Designing a nanobody against a Sutterellaceae endonuclease

The target, an endonuclease from Sutterellaceae: MSIYLNIELPYPNRILFPNGRAHWRARAKSAKAYRAAGFFYTSQAIGRGPKPKIPEEGKVGVRLTFYPPDHRSRDEDNQLAAMKSALDGVADALGINDKKFHILEPIFKEEVVKGGKVVVTLDFLPRTSKKAA

The starting nanobody: EVQLVESGGGLVQPGGSLRLSCAASGFTFSDYDMSWVRQAPGKGLEWVSYIHDNGEFINYADSVKGRFTISRDNSKNTLYLQMNSLRAEDTASYYCARHGESPFDIDVWGQGTLVTVSS

Here is the predicted structure of the unmutated complex.
């Protein structure tokens, strides 16, 4: 049974990091682009098969694995914050509210990947329902 | 007043190429994300490709990836779709589409241009 979905996203644009002084219009445009990335890549990962069964109770687990684009030091909280718009797009593709997400402890790789990437792992197992019947 | 006008459709043999154009007017083209969407005869709508307003993000349906290329020229208010290695299943009316605030919102449609891929 397929109860996990992995989505490979581009690394977030620096403009989306909260510690920058980017113009608000440029930030808004980049956020819109990243939401589109979240939406389209998630839609493609679902493919033509049935949509994952969303738990009626509990939440969808979300693990973010960051592969940096270079060797520069980056604040972990800022990287996580930069993912907001992409996760909105993921939620859009699943047809759910982002309040259904439970963000698991993220993984920050030291391995540099050209351009960087973020792997989003969605866990659809019921998280609050564990019964021995 | 807001208009999207497609052109460049026609009859082509399998393996051939076509380039579609979409002329935009009545709005600030460079502020809007754009898509190509197609509809085969008797079928539903199928999204083909998406391009962000500044070109920062581009995406393709798996069925066309590697064969089609979306591009835009914001100075000419024009969206393009280069279609290579065409197949019979690419036969459809192709629509230029303007997105609203989210990637699933399309708020302006063109009238479409017919592409027929046949021997």
């Amino acid at each position: 049974m397929s109860i996990y979905l992995n989505i490979e996203l581009p690394y977030p644009n620096r403009i989306l990091f909260p510690n920058g002084r980017a113009h608000w219009r440029a930030r808004a445009k980049s956020a819109k682009a990243y939401r589109a990335a979240g939406f389209f890549y998630t839609s493609q990962a679902i493919g033509r098969g049935p949509k994952p069964k969303i738990p009626e109770e509990g939440k969808v687990g979300v693990r973010l694995t960051f592969y940096p684009p270079d060797h520069r030091s980056r604040d972990e909280d800022n990287q996580l914050a930069a993912m907001k718009s992409a996760l909105d797009g993921v939620a859009d593709a699943l047809g759910i509210n982002d309040k259904k997400f439970h963000i698991l402890e993220p993984i920050f790789k030291e391995e540099v990947v050209k351009g960087g990437k973020v792997v989003v792992t969605l866990d659809f197992l019921p998280r609050t329902s564990k019964k021995a019947a | 007043e807001v208009q999207l006008v497609e052109s460049g459709g026609g009859l082509v043999q399998p393996g051939g190429s076509l380039r579609l154009s979409c002329a935009a007017s009545g709005f600030t083209f460079s502020d809007y994300d754009m898509s190509w969407v197609r509809q085969a005869p008797g079928k539903g709508l199928e999204w083909v490709s998406y391009i962000h307003d500044n070109g920062e993000f581009i995406n393709y349906a798996d069925s066309v990836k590697g064969r089609f290329t979306i591009s835009r020229d914001n100075s000419k208010n024009t969206l393009y779709l280069q279609m290579n290695s065409l197949r019979a299943e690419d036969t459809a009316s192709y629509y230029c589409a303007r997105h609203g605030e989210s990637p699933f919102d399309i708020d302006v449609w063109g009238q479409g241009t017919l592409v027929t891929v046949s021997s």

The site is a helical surface of the target, with positively charged Lys29, Lys32 and Arg35, a nonpolar patch of Ala33, Ala36, Ala37, Phe39, Phe40 and Tyr41, and polar Gln44, Arg48 and Asp92. All structures and binding effects here are predicted by computation, not measured in a laboratory.

Numbering is sequential along each chain and follows no antibody scheme. Each round makes substitutions in the template, the best binder so far.

1. What happens with glutamate in place of Asp33, a CDR1 residue that grazes target Lys32? Result: The predicted effect is negative, and the template stays. No reliable binding pose emerges, so the reason is uncertain, though the longer side chain may fit poorly.

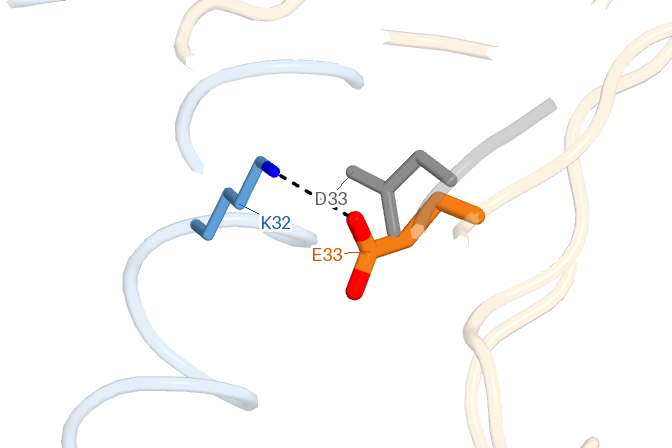
Glutamate (orange) in place of Asp33 (gray), with target Lys32 (blue). The close-ups each come from a single predicted structure, whose polar contacts are dashed; the text goes by what most predictions agree on, which may be fewer bonds.

2. In CDR3, Phe104 rests against target Phe39 and Asp92. What does alanine in place of Phe104 do? Result: A large predicted gain makes this the template. Alanine keeps only the Phe39 contact, while binder Glu56 reaches target Ala33 and binder Asp53 stops packing against target Lys29. The bulky ring may have been crowding the charged Asp92.

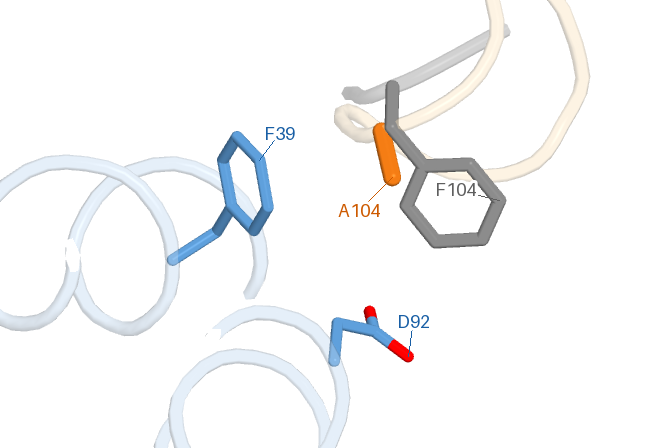
Alanine in place of Phe104, with target Phe39 and Asp92.

3. Binder Asp33 now forms a salt bridge with target Lys32. How does phenylalanine in place of Asp33 fare? Result: The predicted loss is large, so aspartate stays. The binder cannot be placed with confidence; a short acid probably suits this spot better than a big neutral ring.

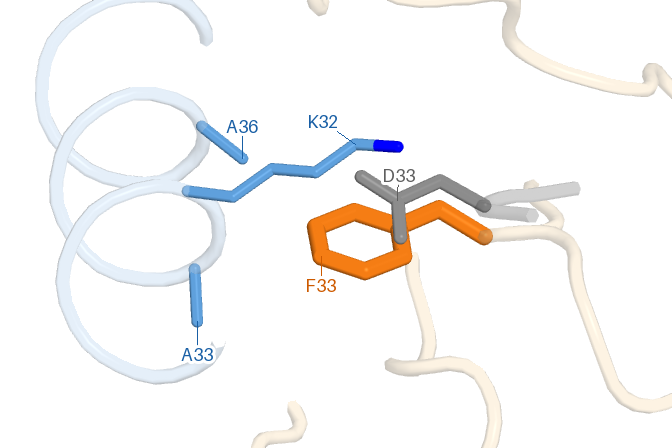
Phenylalanine in place of Asp33, with target Lys32, Ala33 and Ala36.

4. What about leucine in place of Asp53, which makes salt bridges from CDR2 to target Lys29 and Lys32? Result: The predicted effect is positive, and leucine is carried forward. It lies against Lys29, while binder Asp31 and His52 lose contacts with Lys32. Exposed salt bridges compete with water, so covering lysine's hydrocarbon stem may be worth more here.

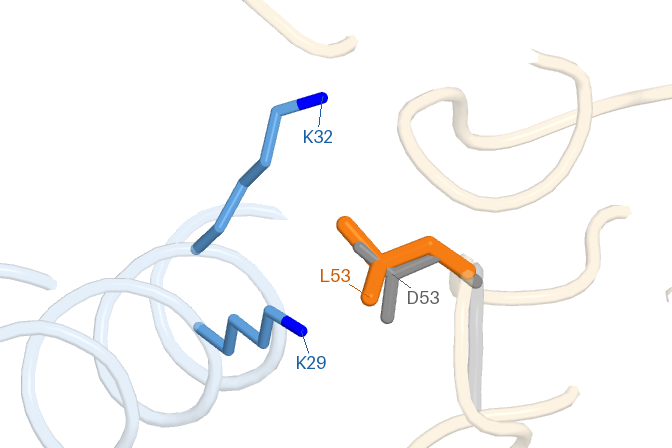
Leucine in place of Asp53, with target Lys29 and Lys32.

5. In CDR2, Tyr50 sits against target Ala36 and Phe40. What follows from phenylalanine in place of Tyr50? Result: There is a predicted gain, and Phe50 joins the template. Both contacts persist, although binder Asp33 loses its packing against target Lys32. The nonpolar patch likely prefers a ring with no hydroxyl to bury.

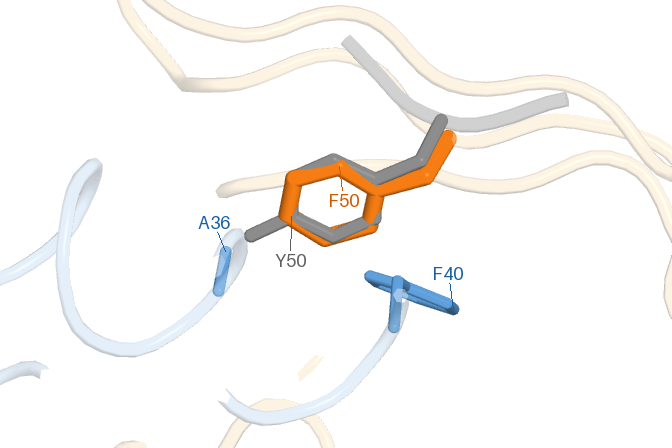
Phenylalanine in place of Tyr50, with target Ala36 and Phe40.

6. Binder Leu53 touches target Lys29, binder Ser102 hydrogen-bonds to target Asp92, and binder Ala104 meets target Phe39. What happens with proline in place of Leu53, glutamate in place of Ser102 and threonine in place of Ala104? Result: A large predicted loss leaves the template unchanged. No dependable pose is found. Proline could distort CDR2, or glutamate could repel Asp92, but the three effects cannot be separated.

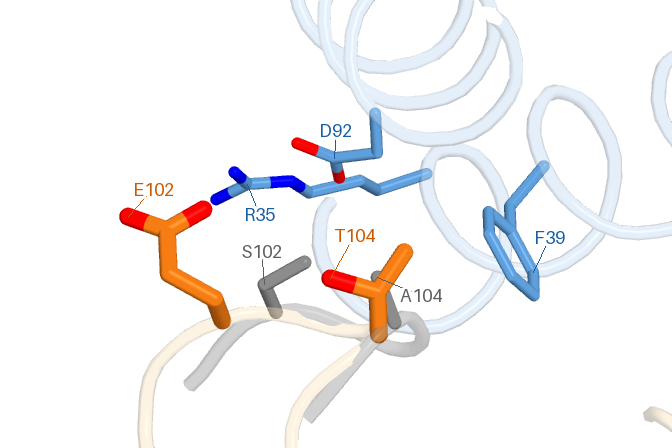
Threonine in place of Ala104 and glutamate in place of Ser102, overlaid on the earlier pose with target Arg35, Phe39 and Asp92.

7. Binder Asp31 has no stable partner, Glu56 hydrogen-bonds to target Ser30 and touches target Ala33, and binder Glu101 skims target Lys32 and Arg35. What about serine in place of Asp31, arginine in place of Glu56 and valine in place of Glu101? Result: The predicted effect is strongly negative, and none is kept. Arg56 only brushes target Asn13, while contacts at the other two positions are unchanged. Removing three acids near a positive surface plausibly hurts.

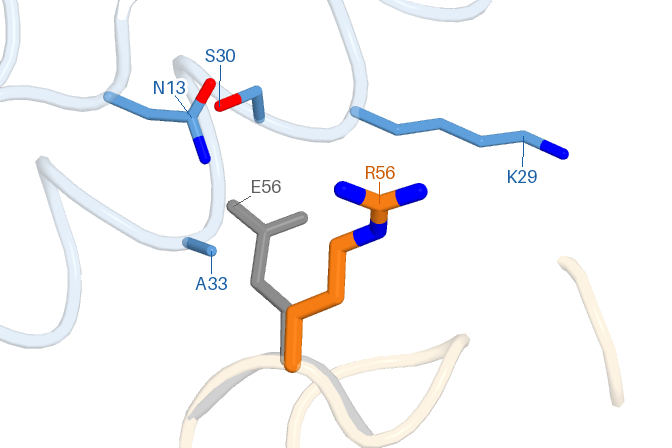
Arginine in place of Glu56, with target Asn13, Lys29, Ser30 and Ala33.

8. In CDR2, Leu53 leans on target Lys29, Asn54 grazes it, and Gly55 has no lasting contact. What comes of tyrosine in place of Leu53, glycine in place of Asn54 and alanine in place of Gly55? Result: Together they bring a predicted gain and enter the template. Tyr53 spans target Lys29 and Lys32, Gly54 still grazes Lys29, and Ala55 stays clear. Binder Asp33 and His52 gain packing against these lysines as Glu56 loses its contacts. Broader lysine coverage or a reshaped loop may be responsible.

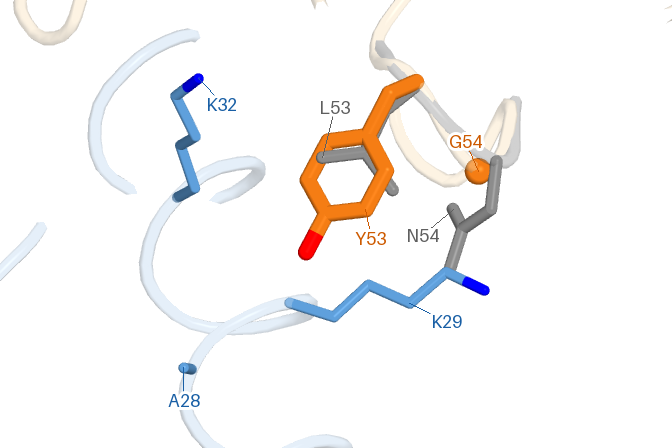
Tyrosine in place of Leu53 and glycine in place of Asn54, with target Ala28, Lys29 and Lys32.

9. How does threonine in place of Ser102, the hydrogen-bond partner of target Asp92, compare? Result: The predicted effect is about neutral, and serine stays. Threonine only skims target Arg35 and Asp92, suggesting that the hydrogen bond contributes little.

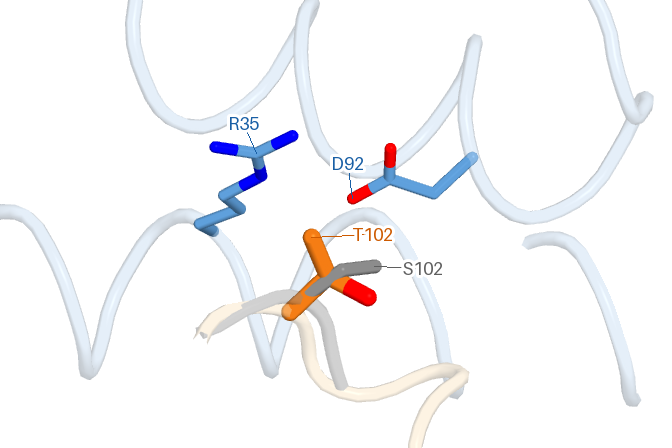
Threonine in place of Ser102, with target Arg35 and Asp92.

10. Binder Tyr53 covers target Lys29 and Lys32, Gly54 grazes the former, and Phe57 spans target Ala33, Ala36, Ala37, Phe40 and Tyr41. What happens with threonine in place of Tyr53, aspartate in place of Gly54 and histidine in place of Phe57? Result: The template stands, as the predicted loss is large. Thr53 disengages, Asp54 meets Lys29, and His57 keeps only Ala33. Binder Asn59 and Tyr60 lose hydrogen bonds to target Gln44, though binder Asp62 gains one. Reduced nonpolar coverage is a likely cause, but no substitution is isolated.

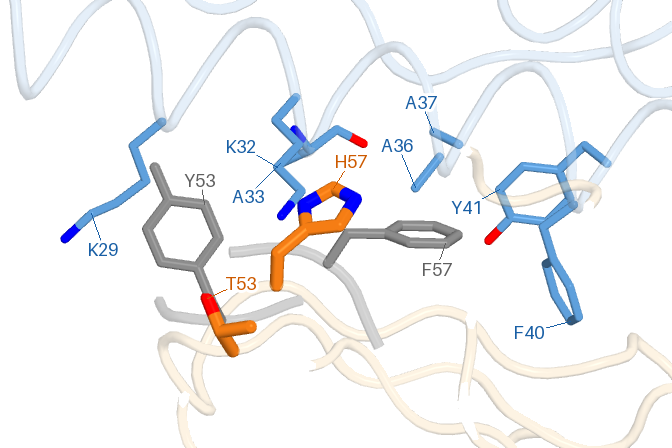
Histidine in place of Phe57 and threonine in place of Tyr53, with target residues including Lys29, Lys32, Ala33 and Phe40.

11. Binder Ser35 brushes target Phe40, Phe50 rests on target Ala36 and Phe40, and Tyr53 covers the two target lysines. What about threonine in place of Ser35, leucine in place of Phe50 and phenylalanine in place of Tyr53? Result: The predicted effect is strongly negative, and all are dropped. The pose shifts: Thr35 has no steady contact, Leu50 keeps both partners, Phe53 retains only target Lys29, and binder Phe57 leaves Ala36. Together they may unseat CDR2.

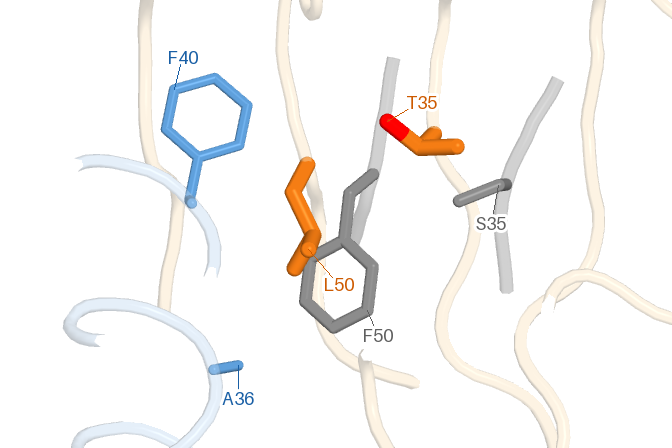
Leucine in place of Phe50 and threonine in place of Ser35, with target Ala36 and Phe40.

12. Binder Ala104 sits against target Phe39. What does glycine in place of Ala104 do? Result: The prediction is essentially unchanged, and alanine remains. Glycine hardly reaches Phe39, and binder Ser102 loses its hydrogen bond to target Asp92. Avoiding bulk here seems to matter more than either contact.

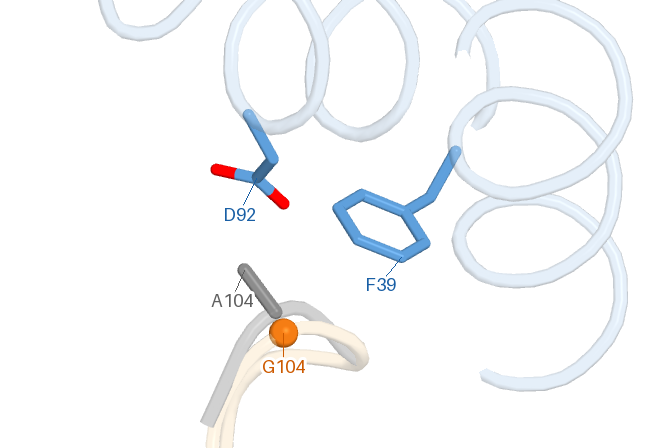
Glycine in place of Ala104, with target Phe39 and Asp92.

13. What follows from aspartate in place of Glu101, which lightly touches target Lys32 and Arg35? Result: There is no clear predicted gain or loss, so glutamate stays. Aspartate keeps the charge and the same faint contacts, which probably makes length unimportant.

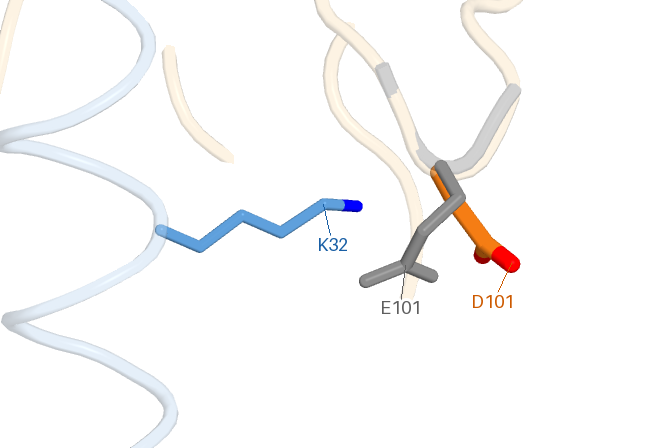
Aspartate in place of Glu101, with target Lys32.

14. Binder Phe57 lies across target Ala33, Ala36, Ala37, Phe40 and Tyr41. How does tyrosine in place of Phe57 fare? Result: A large predicted loss keeps phenylalanine in the template. Tyrosine touches the same residues, so the contacts do not explain it. Burying a hydroxyl against nonpolar surface may be costly.

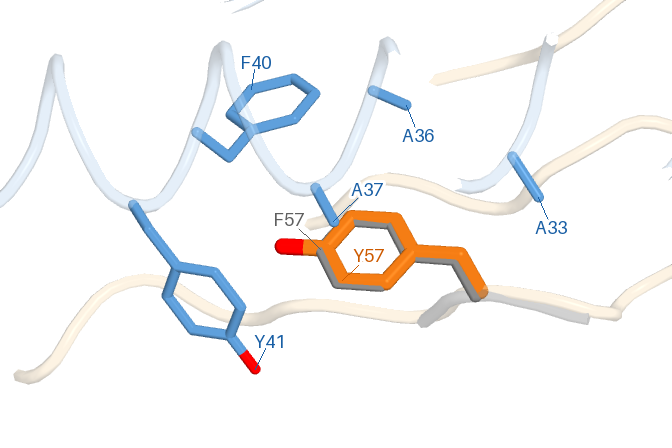
Tyrosine in place of Phe57, with target Ala33, Ala36, Ala37, Phe40 and Tyr41.

15. In CDR2, His52 nestles against target Lys29, Lys32 and Ala33 and hydrogen-bonds to the Lys29 backbone. What about threonine in place of His52? Result: The predicted effect is negative, and histidine is retained. Threonine reaches only Ala33 and seems too short to replace the ring, even with a new salt bridge from binder Glu56 to Lys29.

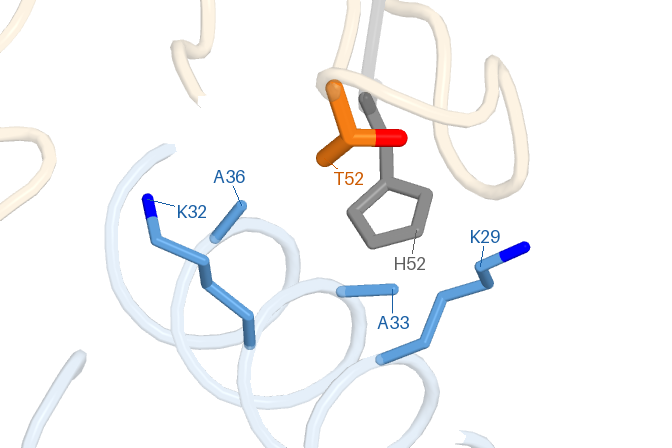
Threonine in place of His52, with target Lys29, Lys32, Ala33 and Ala36.

16. Binder Phe50 contacts target Ala36 and Phe40. What does leucine in place of Phe50 do alone? Result: The predicted loss is large, and the template holds. Leucine keeps both partners and binder Trp47 and Asn59 gain contacts, but binder Asp33 loses its salt bridge to target Lys32 and binder Phe57 leaves Ala36. The flat ring probably sets how its neighbors sit, and this substitution could suffice to explain round 11.

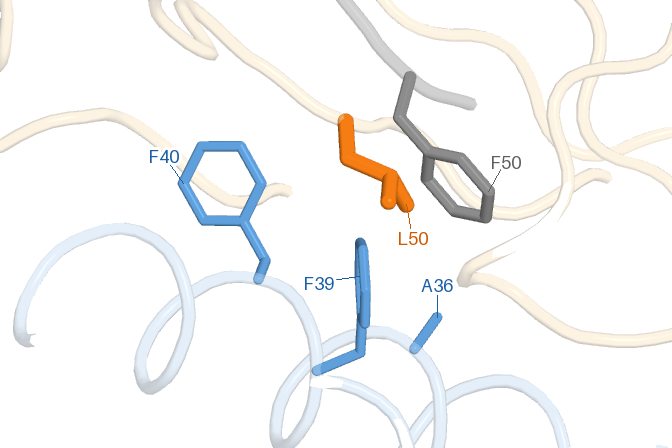
Leucine in place of Phe50, with target Ala36, Phe39 and Phe40.

The best design is the template from round 8, a large predicted gain over the start, carrying Phe50, Tyr53, Gly54, Ala55 and Ala104: EVQLVESGGGLVQPGGSLRLSCAASGFTFSDYDMSWVRQAPGKGLEWVSFIHYGAEFINYADSVKGRFTISRDNSKNTLYLQMNSLRAEDTASYYCARHGESPADIDVWGQGTLVTVSS

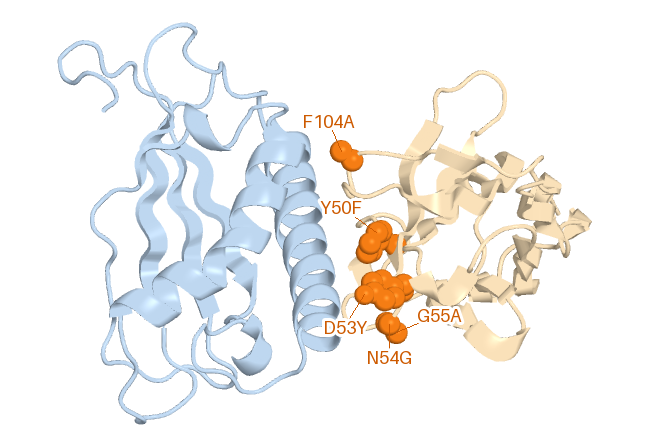
The final complex, with the target pale blue, the binder pale orange and side chains that differ from the start as orange spheres.

What does this target want from a binder? The predictions favor an interface carried by CDR2, with phenylalanine at positions 50 and 57 over the target's alanines and Phe40. Around target Lys29 and Lys32, they favor a short acid at binder position 33, histidine at 52 and a side chain at 53 that can lie along lysine, best of all tyrosine accompanied by Gly54 and Ala55. Binder Trp47, Asn59, Tyr60 and Pro103 add contacts but are untested.

In CDR3, the predictions favor a small residue at 104 and tolerate conservative substitutions at 101 and 102. They disfavor tyrosine at 50 or 57, leucine at 50, larger residues at 33, and stripping several acids at once from the loops facing this positively charged site.